The starting design is a nanobody that lays its CDR2 along a strand of the target and rests its CDR3 on a neighbouring helix. The target is a halobacterial output domain-containing protein from Halobellus, possibly just one domain of it. Every structure and outcome here is computed, and binding has not been measured.

Target: MAGVEPTTSERVVEAVAEASECDVLDLPPLYESIDPDALGALVDAMANGDISFTYANHRVTVDSDGTVSVDADVTERIEKLPADDD

Starting nanobody: QVQLVETGGGLVQPGGSLRLSCAASGFIDIDSLNGWARQVPGKGLEWVSYIIYQDIIGYQDSVKGRFTISRDNAKSTVYLQMNSLKPEDTAVYYCATTDVESLNSPDNGSWGQGTQVTVSS

Predicted complex (target, then binder):
Amino acid sequence: MAGVEPTTSERVVEAVAEASECDVLDLPPLYESIDPDALGALVDAMANGDISFTYANHRVTVDSDGTVSVDADVTERIEKLPADDD
Amino acid sequence: QVQLVETGGGLVQPGGSLRLSCAASGFIDIDSLNGWARQVPGKGLEWVSYIIYQDIIGYQDSVKGRFTISRDNAKSTVYLQMNSLKPEDTAVYYCATTDVESLNSPDNGSWGQGTQVTVSS
């Protein structure tokens, strides 16, 4: 089976769809929040840093490794994933 | 074309705070990246933080959680609030305005003359 790694932009959209509990097609276009082509350049330029921005009512952070974190938002959510680490 | 003037540097003890300001004389394109880079003695220039559109914000790992960048478009001024300062933060801090495609090509941006930050007992 061929594995194709998602782009940083794809990771962002998928992570926000998961946090929003909706289909990716229900999200606004990413380019209205950040130019997808610029996203990679911004991450690379910081070398060892991260970028944060607002997308689809969430605060999104992308680190230099391409790891995407979405603001867990609302205080009633646990600041970490459930203990079973799914 | 745009002149940038940094203020707010100085001598501070470890754990202290400083707020840098970068005032622009003239028009700044709202689509431009505004940011801070620093020149640590004996080392090259490195990006510390940048901001685009009041929303897209980058931080170097070594300053995240301690430094906060912000921009006041009405005053054409960019700020860097530096808390919990460490001796390693000692450097000349330069503000800049450039576009994203020129991040690695400083010739296309406008830079200030720099302000010294010294963190020492």

Numbering runs sequentially along each chain, not by an antibody scheme. Binder Ile57, Tyr59 and Asp61 make backbone hydrogen bonds with target Ser52, Asp50 and Asn48. Binder Trp47, Tyr50, Ile52, Val100 and Leu103 cover a nonpolar patch around target Leu42 and Met46, while binder Asp55 and Lys64 form salt bridges with target Arg59 and Asp50. Each trial edits the best binder so far, the incumbent.

Q: What happens if we change Asn104 to Arg in CDR3?

A: Predicted binding is about the same, so the incumbent stays. Asn104 has no steady partner, and arginine only grazes target Asp44, forming no salt bridge despite their opposite charges.

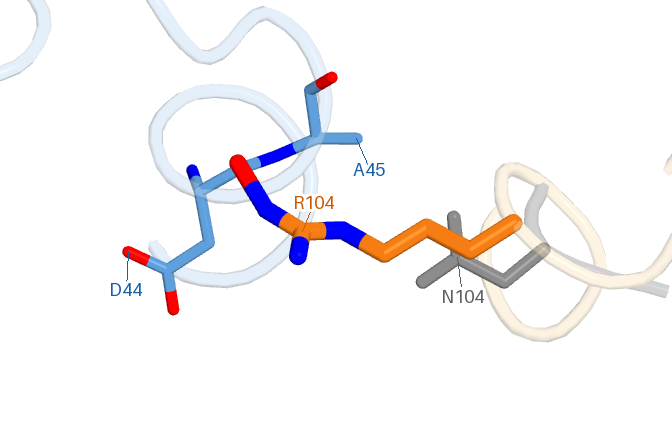
Asn104 to Arg near target Asp44 and Ala45, with the old side chain gray, the new orange and target residues blue. These views use one predicted model apiece and draw its polar contacts as dashes; the discussion ignores those that don't recur across predictions.

Q: What about Tyr50 to Phe in CDR2, with Leu103 to Gln in CDR3?

A: The pair is predicted to leave stability much as it was, and is not kept. Without the hydroxyl, Phe50 loses the hydrogen bond to target Leu42's backbone and packs only against target Ile51, while Gln103 leaves the helix. The pose shifts, and new contacts with target Gly49 and Ile51 may compensate.

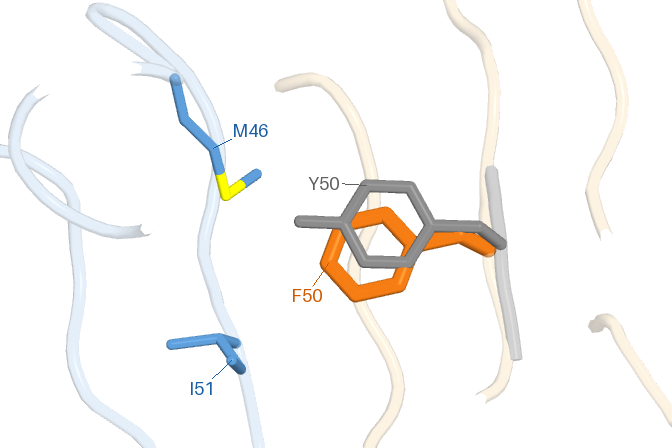
Tyr50 to Phe near target Met46 and Ile51, with the old binder laid onto the new pose.

Q: And Ile57 to Leu with Tyr59 to Val, both in CDR2?

A: Expected binding hardly changes. Both backbone hydrogen bonds survive; Leu57 adds a contact with target Ile78, and binder Asp55 loses one with target Phe53.

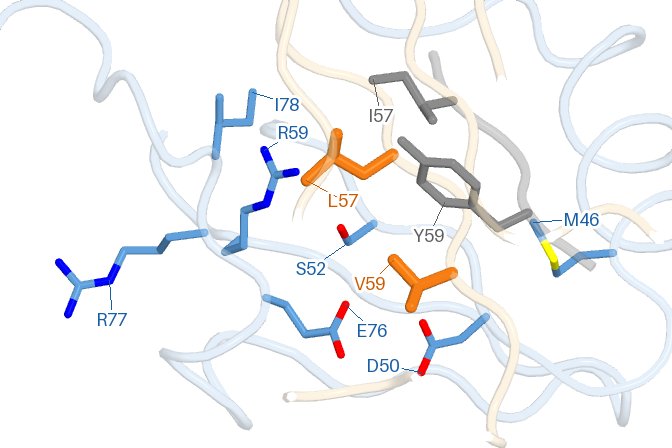
Ile57 to Leu and Tyr59 to Val near target Asp50, Ser52 and Ile78.

Q: What does Ile57 to Leu do alone?

A: It is predicted neither to stabilize nor to destabilize the complex. The bond to target Ser52 uses main-chain atoms, which either residue supplies.

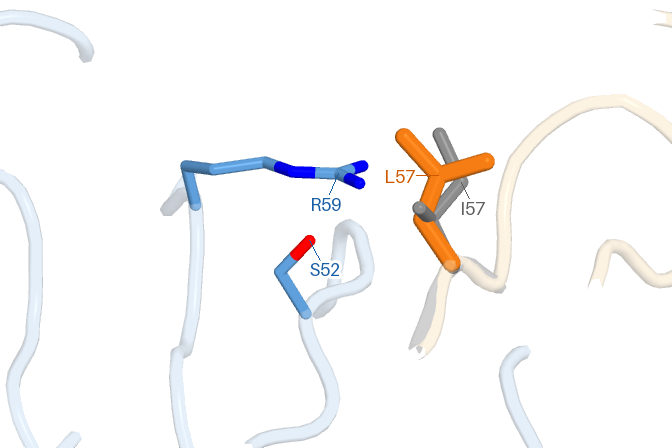
Ile57 to Leu beside target Ser52 and Arg59.

Q: Suppose we change Asp55 to Met in CDR2?

A: This variant is expected to be a weaker binder. Aspartate lies against target Phe53 and Thr54, hydrogen-bonds to the latter and pairs with the charge of target Arg59. Methionine retains only a backbone hydrogen bond to that arginine, suggesting that the carboxylate matters.

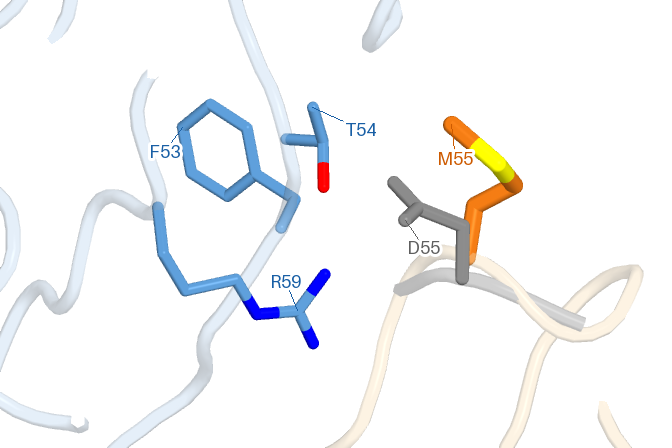
Asp55 to Met beside target Phe53, Thr54 and Arg59.

Q: How does Leu33 to Val in CDR1 fare with Tyr59 to Phe?

A: Predicted stability is roughly unchanged. The shorter Val33 gives up a faint contact with target Leu42, and Phe59 keeps the backbone bond to target Asp50. Binder Ile52 and Asp55 shed contacts, while binder Asn104 reaches target Ala45.

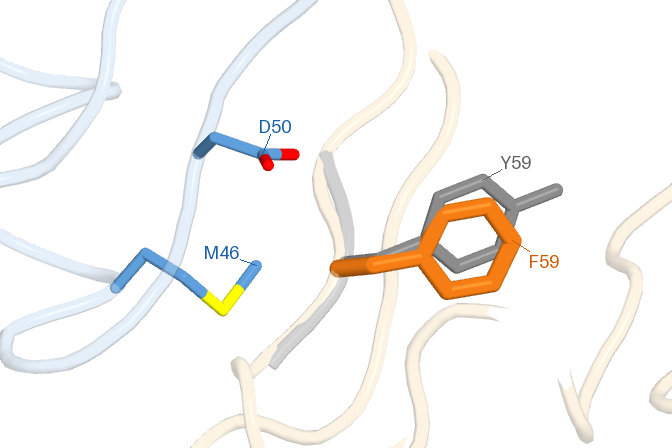
Tyr59 to Phe near target Met46 and Asp50.

Q: What follows from changing Leu103 to Ile?

A: The edit is predicted to stabilize the complex, and the variant becomes the incumbent. Leucine touches target Leu42 and Ala45; isoleucine sits against target Ala41 and Ala45. Branching nearer the backbone may suit the shallow surface of two alanines, although binder Val100 loses touch with target Ala38.

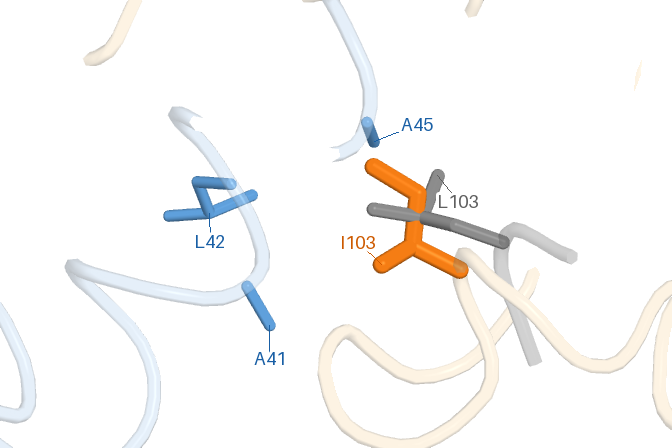
Leu103 to Ile beside target Ala41, Leu42 and Ala45.

Q: What if we now change Leu33 to Phe?

A: This is predicted to destabilize the complex and is dropped. The ring presses on target Leu42, which leucine only brushes, and binder Val100 regains target Ala38. These gains do not explain the result; perhaps the ring crowds its own neighbours.

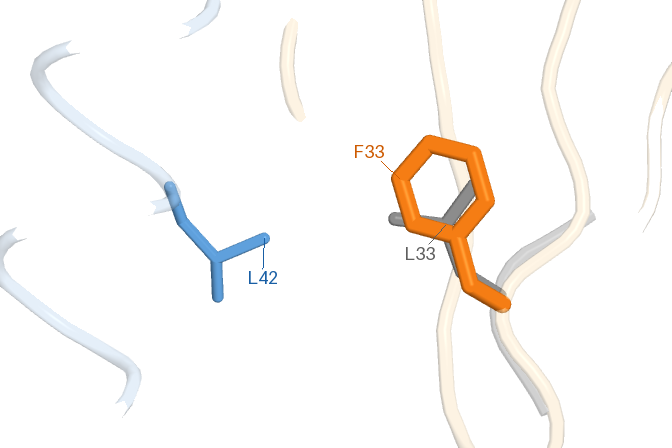
Leu33 to Phe beside target Leu42.

Q: How about Ile56 to Thr with Tyr59 to Asp, in CDR2?

A: The variant is expected to bind about as well as the incumbent. Thr56 keeps target Phe53 but loses target Ile34, which binder Tyr53 picks up. Asp59 holds its backbone bond despite bringing a like charge near target Asp50.

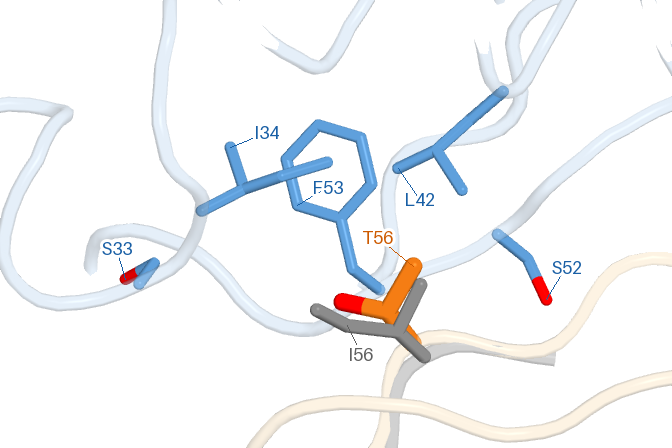
Ile56 to Thr near target Ile34 and Phe53.

Q: What comes of changing Tyr50 to Lys?

A: The result is expected to be a far weaker binder. Tyrosine's hydrogen bond and its packing against target Leu42, Met46 and Ile51 all vanish, and binder Ile103 loses both alanines. A flexible, charged chain probably suits this nonpolar patch poorly.

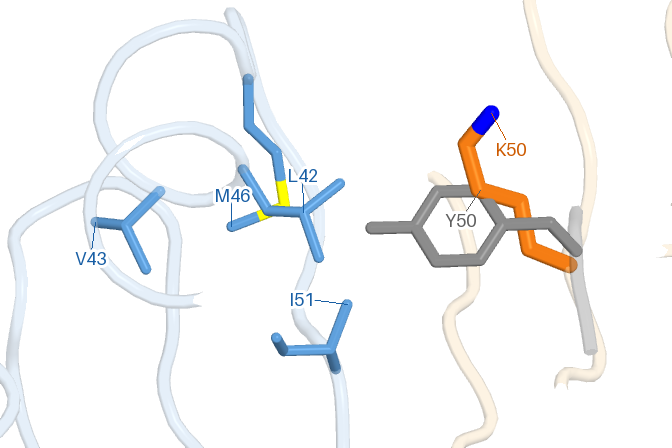
Tyr50 to Lys near target Leu42, Met46 and Ile51.

Q: And Asn34 to Met in CDR1, with Glu101 to Leu in CDR3?

A: This design is expected to be a stronger binder and becomes the incumbent. Glu101 has no steady contact, whereas Leu101 rests on target Asp37 and Ala38. Binder Val100 also regains that alanine, and binder Asn104 hydrogen-bonds to target Ala41's backbone. Trading a negative charge near an aspartate for nonpolar surface plausibly helps. Neither Asn34 nor Met34 steadily touches the target, but the two edits' effects cannot be separated.

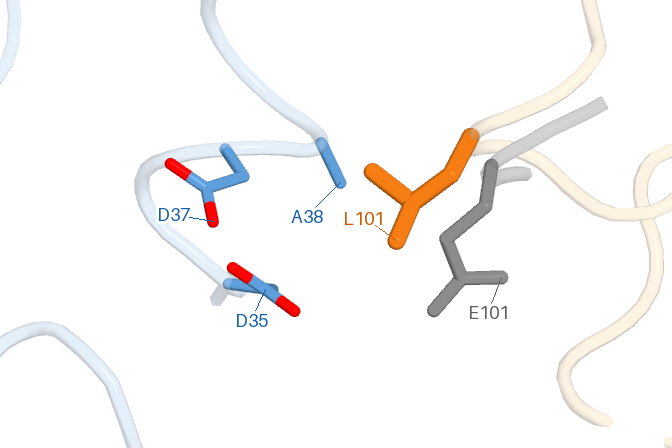
Glu101 to Leu near target Asp35, Asp37 and Ala38.

Q: Next door in CDR3, what does Val100 to Pro do?

A: Predicted stability stays level, so valine remains. Proline only skims target Ala38 and Leu42, where valine packs, but binder Ile103 now reaches that leucine and may make up the difference.

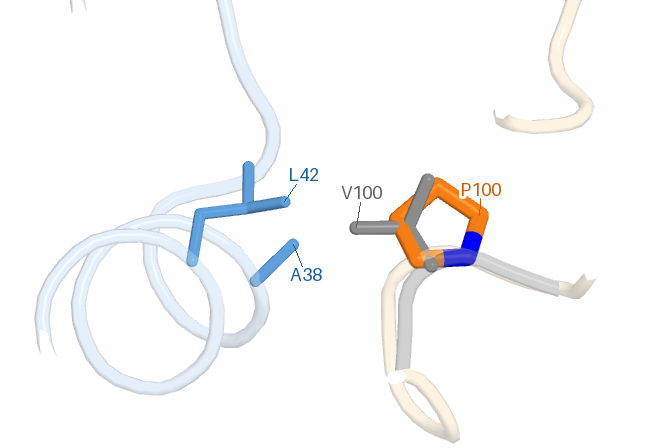
Val100 to Pro beside target Ala38 and Leu42.

Q: What about Gln54 to Asp in CDR2?

A: No real change in binding is predicted. Neither residue steadily engages the target, so the new charge has no partner there.

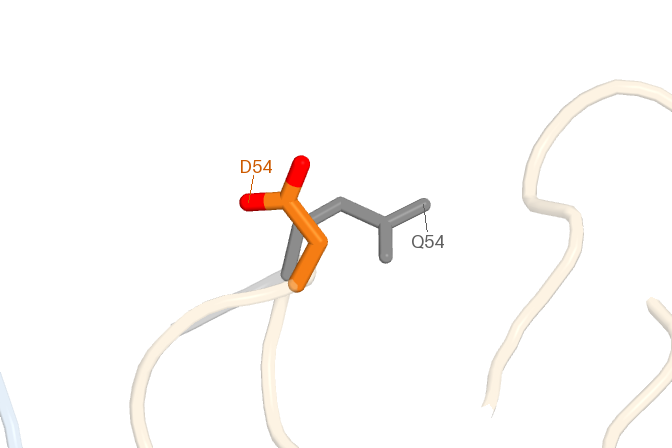
Gln54 to Asp, with no target residue close enough to draw.

Q: Suppose we change Tyr53 to Gly in the same loop?

A: The complex is predicted to be about equally stable. Neither residue makes a lasting contact with the target, which may be why a whole ring can go.

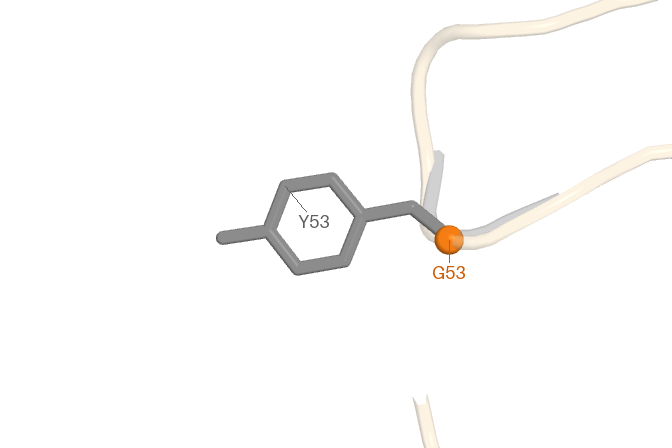
Tyr53 to Gly, with no target residue near enough to show.

Q: How does Tyr50 to Phe fare with Asp55 to Arg?

A: Together they are predicted to destabilize the complex greatly. Phe50 keeps its packing but loses its hydrogen bond, and binder Trp47 loses target Ala45 and Met46. Arg55 forfeits target Phe53, Thr54 and the salt bridge, keeping only the backbone bond to target Arg59. Charge reversal is a likely contributor, though this trial does not isolate it.

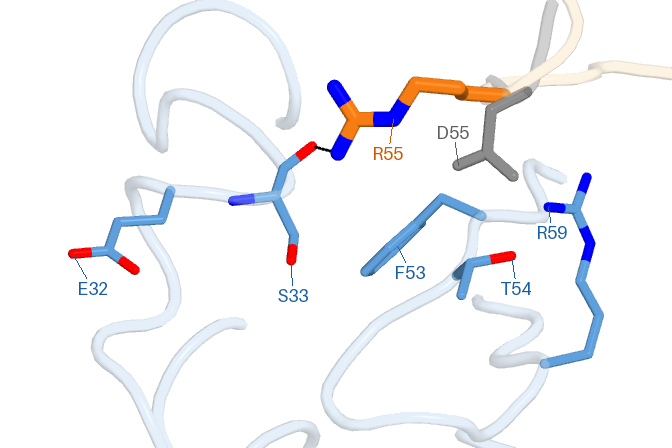
Asp55 to Arg near target Phe53, Thr54 and Arg59.

Q: What happens with Gly58 to Lys in CDR2?

A: The variant is expected to be a much weaker binder, and it cannot be placed reliably on the target. Glycine lies just against target Met46, Asp50 and Ile51, so there is probably no room for a long side chain.

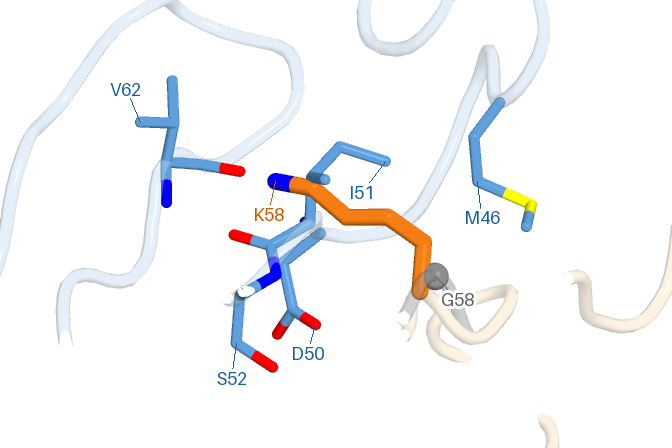
Gly58 to Lys, laid onto the earlier pose, near target Met46, Asp50 and Ile51.

Q: And Gln54 to Glu?

A: Expected binding is essentially unchanged. Glutamate reaches farther than aspartate but, like glutamine, finds no steady partner on the target.

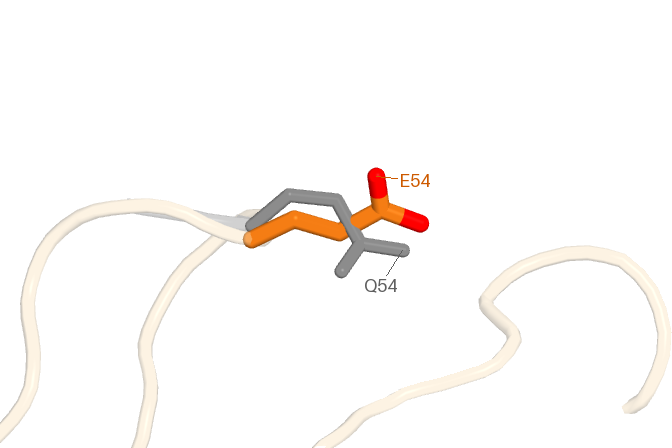
Gln54 to Glu, with no target residue within drawing range.

Q: What if we combine Ile57 to Thr with Ile103 to Gln?

A: The pair is predicted to destabilize the complex severely. The old residues engage target Ser52, Ala41 and Ala45, but the variant has no dependable pose to compare. Making both sites polar may loosen strand and helix contacts at once. Since Gln103 is tolerated in an earlier pairing, it cannot simply take the blame.

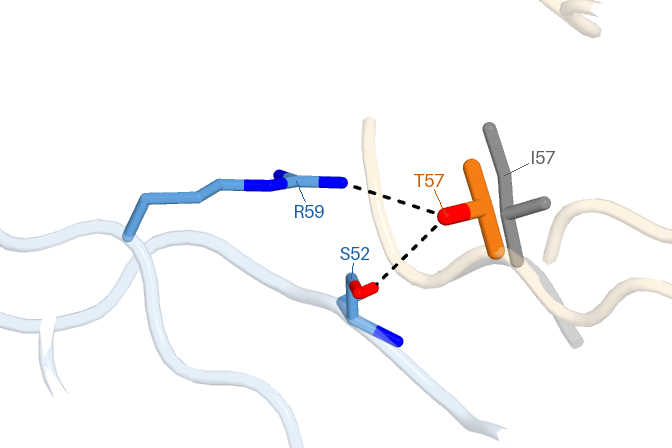
Ile57 to Thr near target Ser52 and Arg59.

Q: What do Tyr50 to Val and Ile57 to Val do together?

A: This design is expected to be a weaker binder, and the incumbent stays. Val57 preserves the backbone bond to target Ser52, but Val50 loses target Leu42 and Met46 and scarcely reaches target Ile51. Binder Trp47, Ile52 and Asp55 also lose contacts. Valine is probably too short to replace the ring, though neither edit is tested alone.

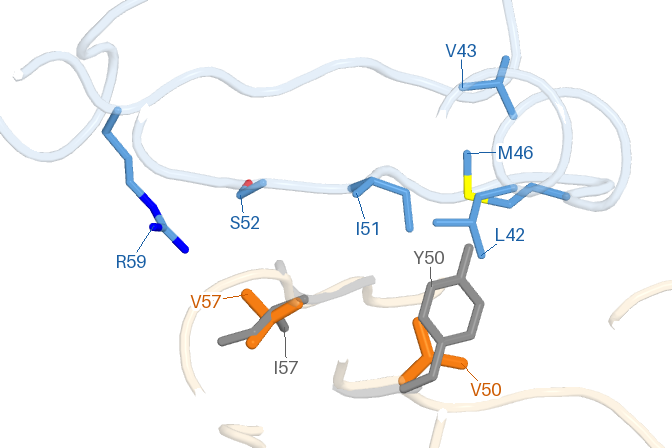
Tyr50 to Val and Ile57 to Val near target Leu42, Met46, Ile51 and Ser52.

The best design carries Leu103 to Ile, Asn34 to Met and Glu101 to Leu. It is expected to be a far stronger binder than the start, and its interface is predicted with confidence.

Final nanobody: QVQLVETGGGLVQPGGSLRLSCAASGFIDIDSLMGWARQVPGKGLEWVSYIIYQDIIGYQDSVKGRFTISRDNAKSTVYLQMNSLKPEDTAVYYCATTDVLSINSPDNGSWGQGTQVTVSS

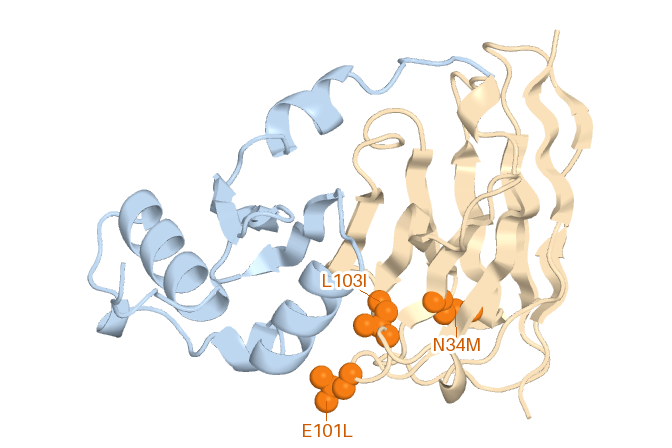
The final complex, with the target pale blue, the binder pale orange and side chains that differ from the start as orange spheres.

So what does this target want from a binder? The predictions favor an aromatic ring at binder position 50, against target Leu42, Met46 and Ile51, and aspartate at 55, facing target Thr54 and Arg59. They favor keeping glycine at binder 58, where the chains run close. Binder positions 57 and 59 pair with the target through their backbones and accept several side chains, while 53 and 54 tolerate the edits tried.

On the target's helix, the predictions favor nonpolar side chains from CDR3: isoleucine at 103 and leucine at 101, the latter tested only alongside Met34. They argue against lysine or a small side chain at binder 50, losing or reversing the charge at 55, bulk at 33 or 58, and making 57 and 103 polar together.